Side-chain replacements in a minibinder against a lipocalin-like protein

A lone methionine lay among the aromatic and polar side chains of the binding site, a mostly beta-strand surface on a lipocalin-like domain-containing protein from Allomuricauda. A 66-residue minibinder met this surface with two helices. All structures and effects described here came from computation, and none was measured in an experiment.

Target sequence: MKQFVKCAMFLLALVALSCSKGDDNTDDIDLYTGQWMGNVTGDDGGTLSFFIYENGSVTGDFFTNGTQTPISTSGNVNTTGSLSITFSTNEIKGSLSGKLTETSGNGTWTITSNQTEGTWTATKK

Starting binder: SEQELINAAQMIIALITMLITVLERIAESGKPPSKEDIREITDLIKNLPETIKEFIQLYKEYKKSQ

Backbone model:
């Protein structure tokens, strides 16, 4: 009984410490690292796939009916989960942005070369 | 639906393209892969069979609707 209460209080204190430490922002990127997969909708439809590295950099593919092939993407996520991705080929120029949680994300995309736009969703795998 | 089937095929292609890209980068660098490269490869290998299973299931459903 007493040892269980001690363990519970210690665990609760660890949780509270983690919640109250806003200055430990290198661990915030770790919330987002790994493989993400999702869908694109709006003026076009298709898929979005990306990987987030521990330094916050992002690589992936944007592949829709309109692009007809996977388009390599690059970008960044910050410690608050703001995602910014761009892609550019000789013919297709675009970007997407949004917000990630630990498990999901959503936002908008634009392709300026053909003036299309829409939204995206993704989940961490 | 037909669109869901197409999207699943697109995702398979996207994952394979990402895998090829990371492997090409490692081969061209002439250096061993980083821990993060290995993590990326591992995640891609884990997710690709599941995406293929989804595609096959969608194809079976599409075929029944024809």
């Amino acid at each position: 009984m007493k040892q269980f209460v001690k363990c519970a209080m210690f665990l609760l204190a660890l949780v509270a410490l983690s919640c109250s430490k806003g200055d430990d922002n290198t661990d915030d990127i770790d919330l987002y690292t790994g493989q993400w997969m999702g869908n694109v909708t709006g003026d076009d439809g298709g898929t979005l796939s990306f990987f987030i590295y521990e330094n916050g950099s992002v690589t992936g593919d944007f592949f829709t009916n309109g692009t007809q092939t996977p388009i390599s993407t690059s970008g960044n996520v910050n410690t608050t989960g703001s995602l910014s991705i761009t892609f550019s080929t000789n013919e297709i120029k675009g970007s997407l942005s949004g917000k990630l949680t630990e498990t999901s994300g959503n936002g908008t995309w634009t392709i300026t070369s053909n003036q299309t736009e829409g939204t995206w969703t993704a989940t961490k795998k | 639906s037909e669109q869901e089937l197409i999207n699943a095929a697109q995702m398979i292609i996207a994952l394979i393209t990402m895998l090829i890209t990371v492997l090409e980068r490692i081969a061209e660098s002439g250096k061993p892969p980083s821990k993060e490269d290995i993590r990326e490869i591992t995640d891609l290998i884990k997710n690709l069979p599941e995406t293929i299973k989804e595609f096959i299931q969608l194809y079976k459903e599409y075929k029944k609707s024809q």

Each candidate was built from the best design so far, called the reference, and compared with it.

The first candidate had phenylalanine in place of Leu15 on helix 1 and methionine in place of Leu44 on helix 2, and was strongly disfavored by the calculation. Leu15 had rested on the target's Met37, while Leu44 had only grazed its Gln35. No reliable binding arrangement emerged, so there were no new contacts to interpret, and neither replacement could be blamed alone.

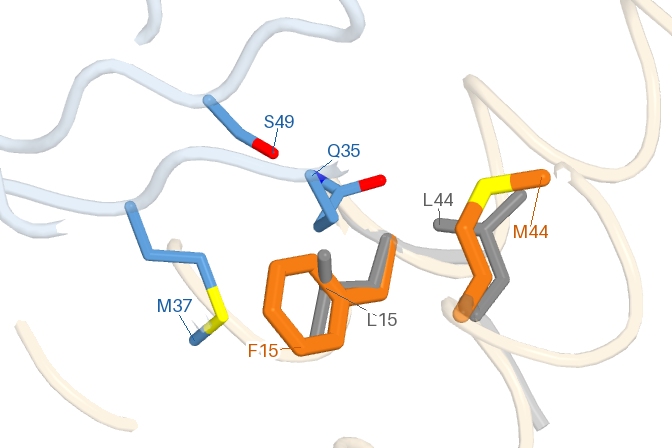
Phenylalanine in place of Leu15 and methionine in place of Leu44, overlaid on the earlier design's pose, with old side chains gray, new ones orange and target Gln35, Met37 and Ser49 blue. Only one of the repeated predictions is pictured each time, with dashes for its possible hydrogen bonds; the description keeps to bonds found in a majority of the models.

Methionine in place of Arg39, on helix 2, had a negative predicted effect. The arginine had lain against the target's Phe51, whereas methionine only brushed that ring and nearby Glu54. Looser packing may have been the cost.

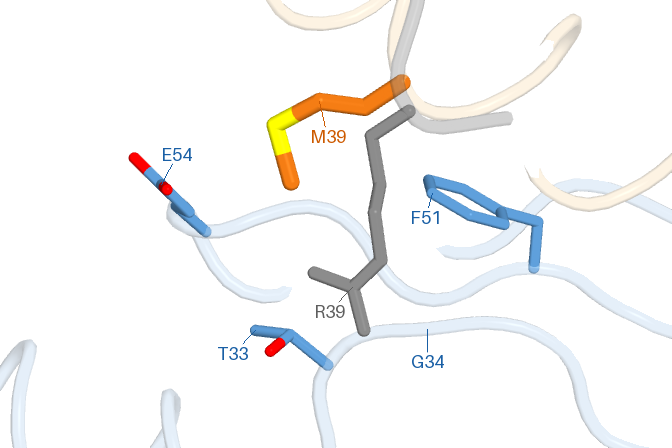
Methionine in place of Arg39, with target Thr33, Gly34, Phe51 and Glu54.

The calculation disfavored threonine in place of Gln10 on helix 1. Both side chains contacted the target's Phe63, but the hydrogen bond moved from its Asn65 to its Thr47. Although binder Met11 and Ala14 gained packing, glutamine's longer reach to the Asn65 loop was apparently worth more.

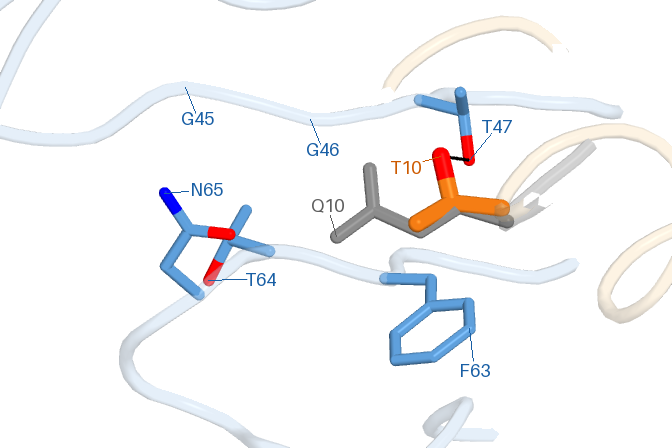
Threonine in place of Gln10, with target Thr47, Phe63 and Asn65.

With isoleucine in place of Met11 on helix 1, the predicted effect was strongly negative. Methionine had spread across the target's Met37, Thr47 and Ser49, and the candidate could not be placed with confidence. A shorter, beta-branched side chain probably could not follow the surface as flexible methionine had.

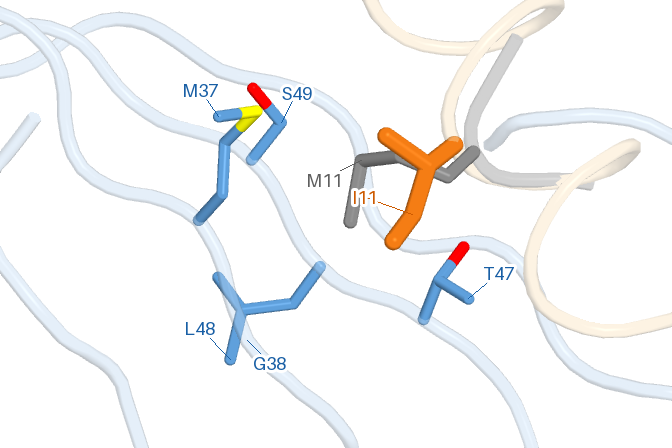
Isoleucine in place of Met11, with target Met37, Thr47 and Ser49.

Valine in place of Ile13, also on helix 1, was favored, and this candidate became the reference. Valine, one carbon smaller, kept the same hydrophobic partners on the target, Phe63 and Pro70, so the contacts did not explain the gain.

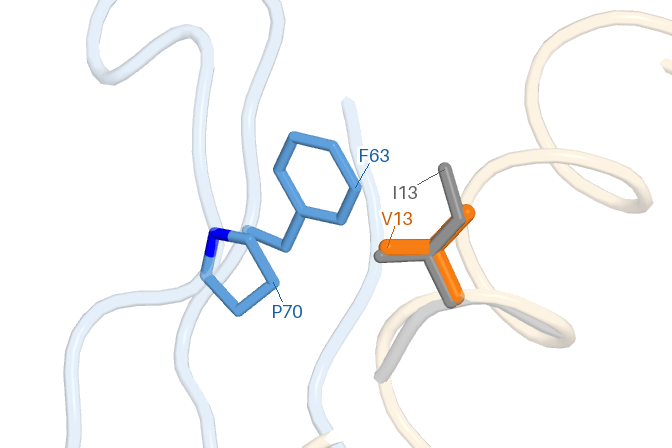
Valine in place of Ile13, with target Phe63 and Pro70.

Isoleucine in place of Ala14 together with arginine in place of Thr21, both on helix 1, had a positive predicted effect, and both were carried forward. Alanine had hardly reached the target, but isoleucine settled against its Thr47, Leu48, Ser49, Asp61 and Phe63. Where threonine had skimmed the target's Ser72, arginine formed a salt bridge with its Asp61.

Elsewhere, binder Gln3 gained a hydrogen bond to target Asn65, and binder Asn7 and Leu44 gained packing, while Thr17 and Met18 lost some. Filling a gap and pairing a charge could each have helped, but this candidate did not separate them.

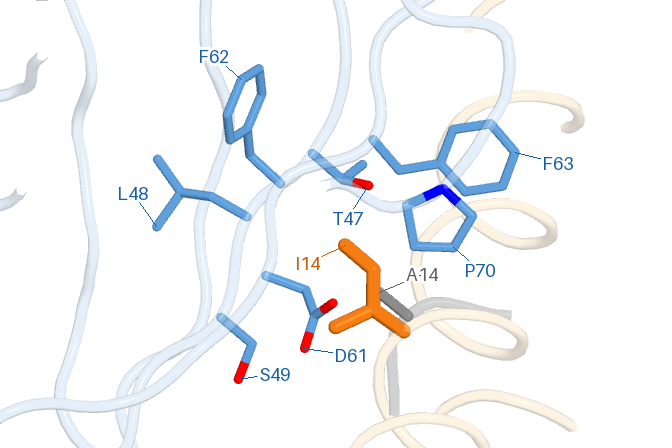
Isoleucine in place of Ala14, with target Thr47, Leu48, Ser49, Asp61 and Phe63.

Glutamine in place of Glu36 on helix 2 left the prediction essentially unchanged and was not kept. It still lay against the target's Tyr53 and Glu54. Removing a negative charge beside Glu54 may have offset the loss of a hydrogen bond to that residue's backbone.

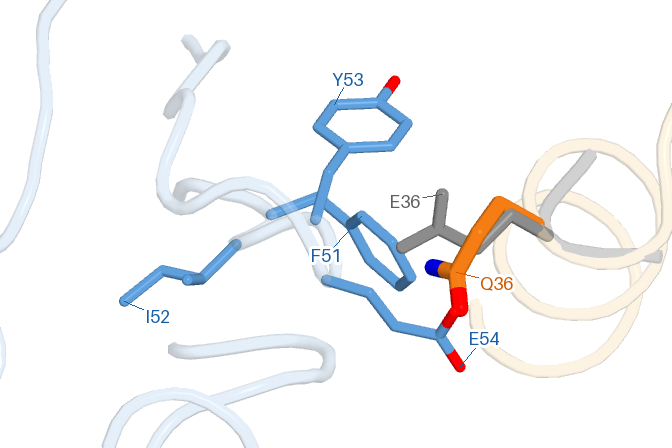
Glutamine in place of Glu36, with target Tyr53 and Glu54.

A candidate with leucine in place of Arg21 and isoleucine in place of Arg39 was strongly disfavored. Leucine gave up the salt bridge to the target's Asp61. Isoleucine stayed on the target's Phe51 but lacked the hydrogen bonds that Arg39 made in this reference to the side chain and backbone of target Thr33. Losing polar anchors on both helices plausibly caused the drop, though the share of each was unknown.

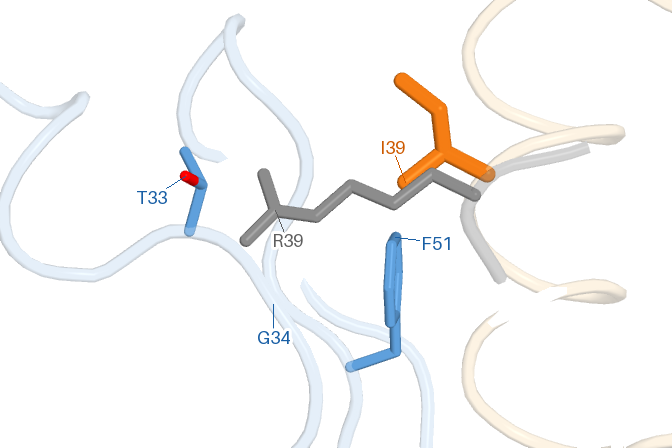
Isoleucine in place of Arg39, with target Thr33, Gly34 and Phe51.

The calculation was indifferent to alanine in place of Glu36, so the reference stood. Alanine touched the target's Tyr53 but no longer its Glu54. As with glutamine, this suggested that the glutamate's hydrogen bond and charge repulsion added up to little.

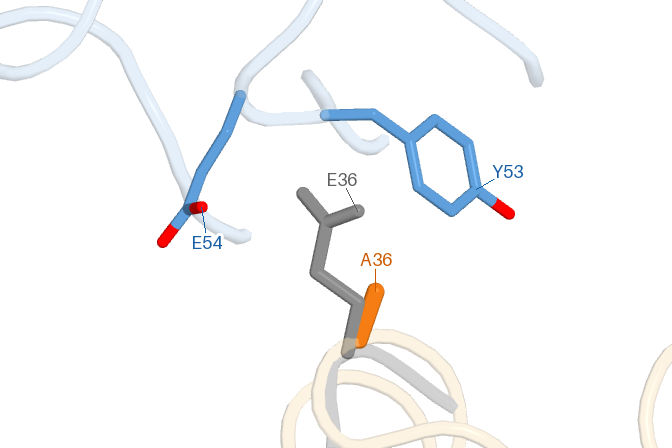
Alanine in place of Glu36, with target Tyr53 and Glu54.

For tyrosine in place of Arg21, the predicted effect was negative. The salt bridge to the target's Asp61 disappeared, the ring found no lasting partner, and contacts with the target's Asn65 and Gln35 were lost elsewhere. This single replacement supported the idea that a positive charge suited the position better than bulk.

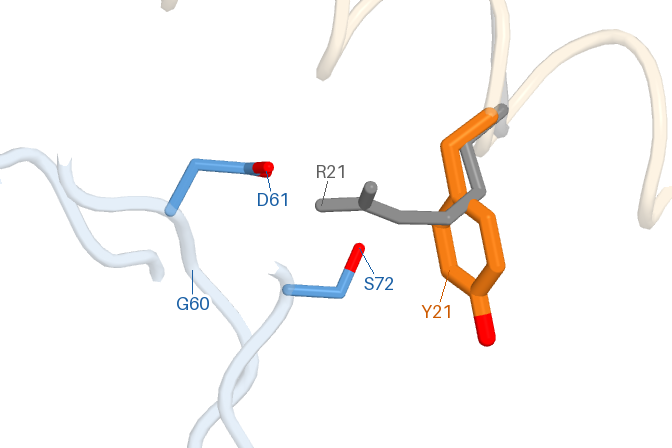
Tyrosine in place of Arg21, with target Gly60, Asp61 and Ser72.

Leucine in place of Asp43, on helix 2, was favored by the calculation and joined the reference. Both residues leaned on the target's Gln35, and binder Ile14 and Arg39 actually lost packing against target Ser49 and Phe51, respectively. The contacts therefore offered no clear reason. One possibility was that leucine cost less to shield from water than a carboxylate with no charged partner.

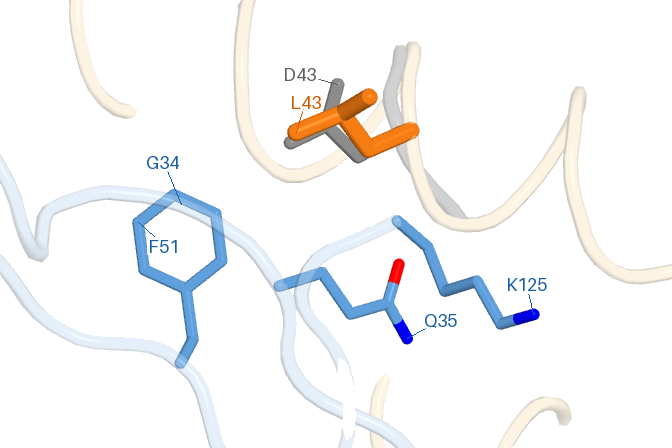
Leucine in place of Asp43, with target Gly34, Gln35, Phe51 and Lys125.

Aspartate in place of Asn47, a turn further along helix 2, was disfavored. It retained contact with the target's Met37 and added its Lys125, though without a salt bridge. An acid near a lysine might have been expected to help, and the contacts left the result unexplained.

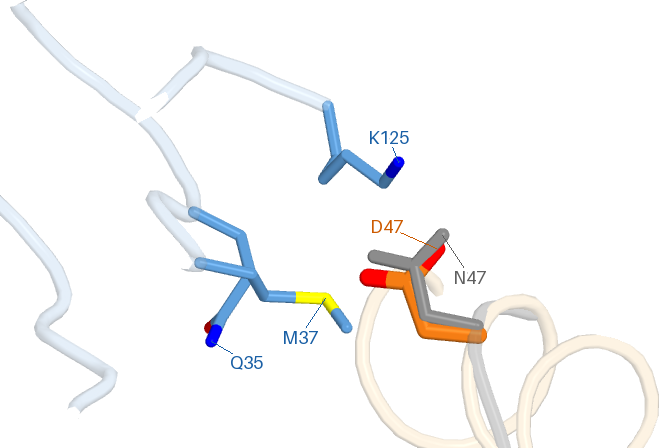
Aspartate in place of Asn47, with target Gln35, Met37 and Lys125.

The predicted effect of arginine in place of Glu40 on helix 2 was negative. Arginine preserved the packing against the target's Phe51 and Tyr53 and the hydrogen bond to Tyr53, and added a bond to its Thr59. Binder Met18 lost contact with target Gly60, but that alone was a thin explanation. A second positive charge beside the binder's Arg39 may have been unfavorable.

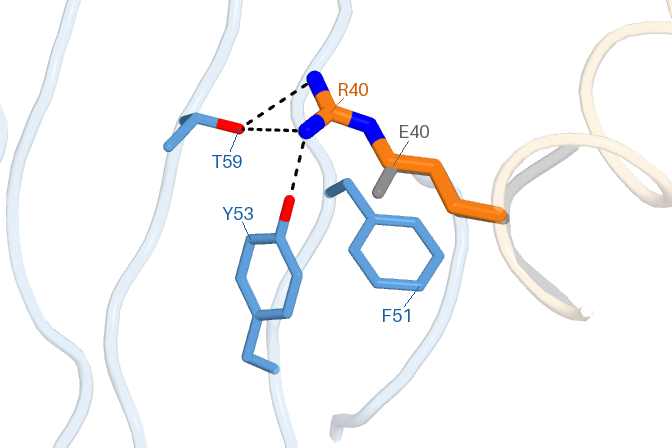
Arginine in place of Glu40, with target Phe51, Tyr53 and Thr59.

Tyrosine in place of Thr17 on helix 1 came out about level with the reference and was not adopted. Threonine had by then only glancing contact with the target's Asp61 and Pro70. Tyrosine rested against Pro70, a common pairing for an aromatic ring that seemed to bring no net benefit here.

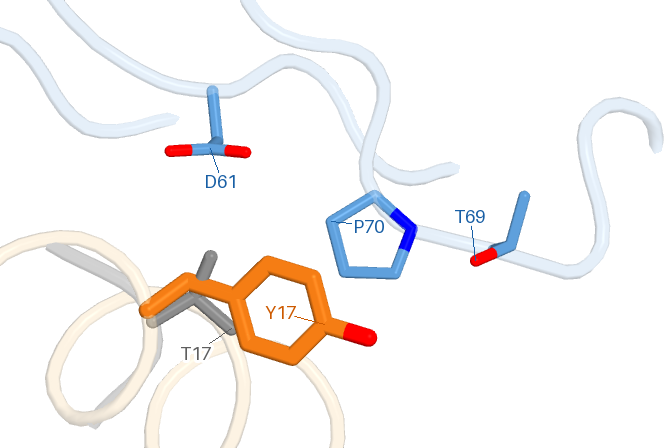
Tyrosine in place of Thr17, with target Asp61, Thr69 and Pro70.

With tyrosine in place of Glu40, the predicted effect was neutral, and glutamate stayed. The ring contacted the target's Phe51 and Thr59, while binder Asp37 took over hydrogen bonding to target Tyr53, perhaps in compensation. Binder Met18 again lost target Gly60, making that loss a less likely cause of arginine's result.

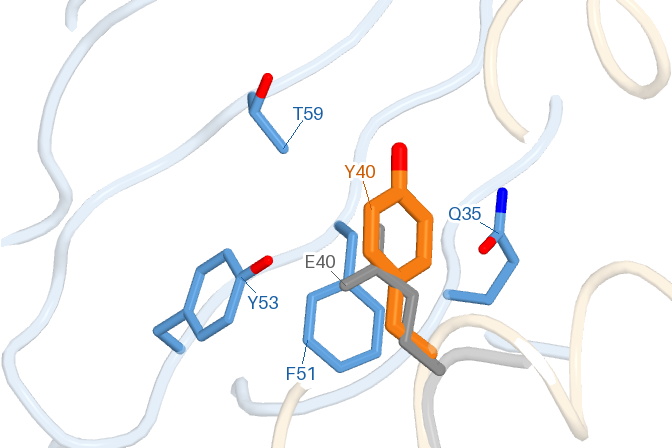
Tyrosine in place of Glu40, with target Phe51, Tyr53 and Thr59.

Proline in place of Arg39, combined with leucine in place of Asn47, was disfavored by the calculation. Leucine reached the target's Gln35 and Lys125 as well as Met37, but proline lost the hydrogen bonds to its Thr33, and binder Leu15, Met18 and Glu36 each lost packing. Proline, which lacks a backbone amide hydrogen, may have distorted helix 2, although leucine's own effect was not isolated.

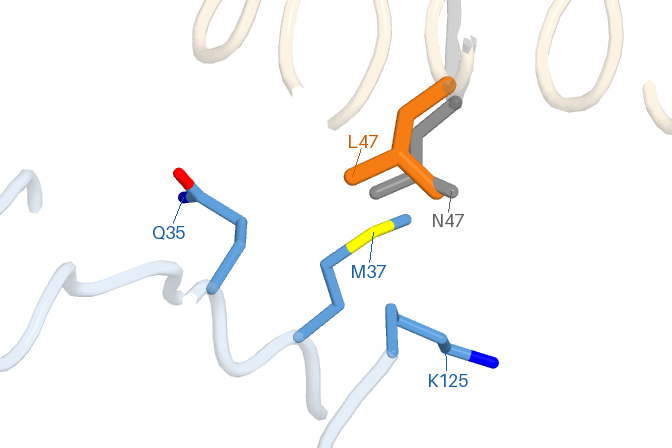
Leucine in place of Asn47, with target Gln35, Met37 and Lys125.

The best design overall carried valine in place of Ile13, isoleucine in place of Ala14, arginine in place of Thr21 and leucine in place of Asp43. The calculation strongly favored it over the start, and its interface was predicted with confidence.

Final binder: SEQELINAAQMIVILITMLIRVLERIAESGKPPSKEDIREITLLIKNLPETIKEFIQLYKEYKKSQ

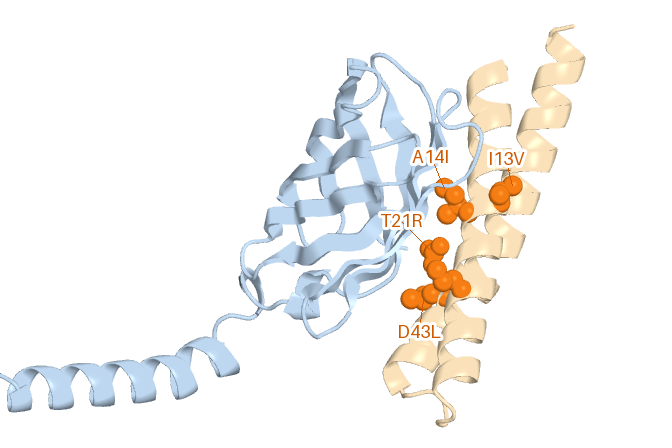
The whole final complex, with the target pale blue, the binder pale orange and the side chains that differ from the start as orange spheres.

The predictions favored a hydrophobic strip on binder helix 1: flexible Met11 over the target's Met37 and Ser49, compact Val13 against its Phe63 and Pro70, and Ile14 between its Thr47 and Phe63, this last tested only together with Arg21. Binder Leu15 and Met18 completed the strip, though neither was varied alone. Long polar side chains were preferred at its ends, with Gln10 reaching target Asn65 and positively charged Arg21 pairing with target Asp61.

On helix 2, the predictions favored Arg39 near the target's Thr33, nonpolar Leu43 against its Gln35 and neutral Asn47 beside its Met37. Binder positions 17 and 36 tolerated the replacements tried, and position 40 accepted glutamate or tyrosine. The calculations argued against beta-branched residues at 10 and 11, acids at 43 and 47, arginine at 40, and giving up the arginine at either 21 or 39.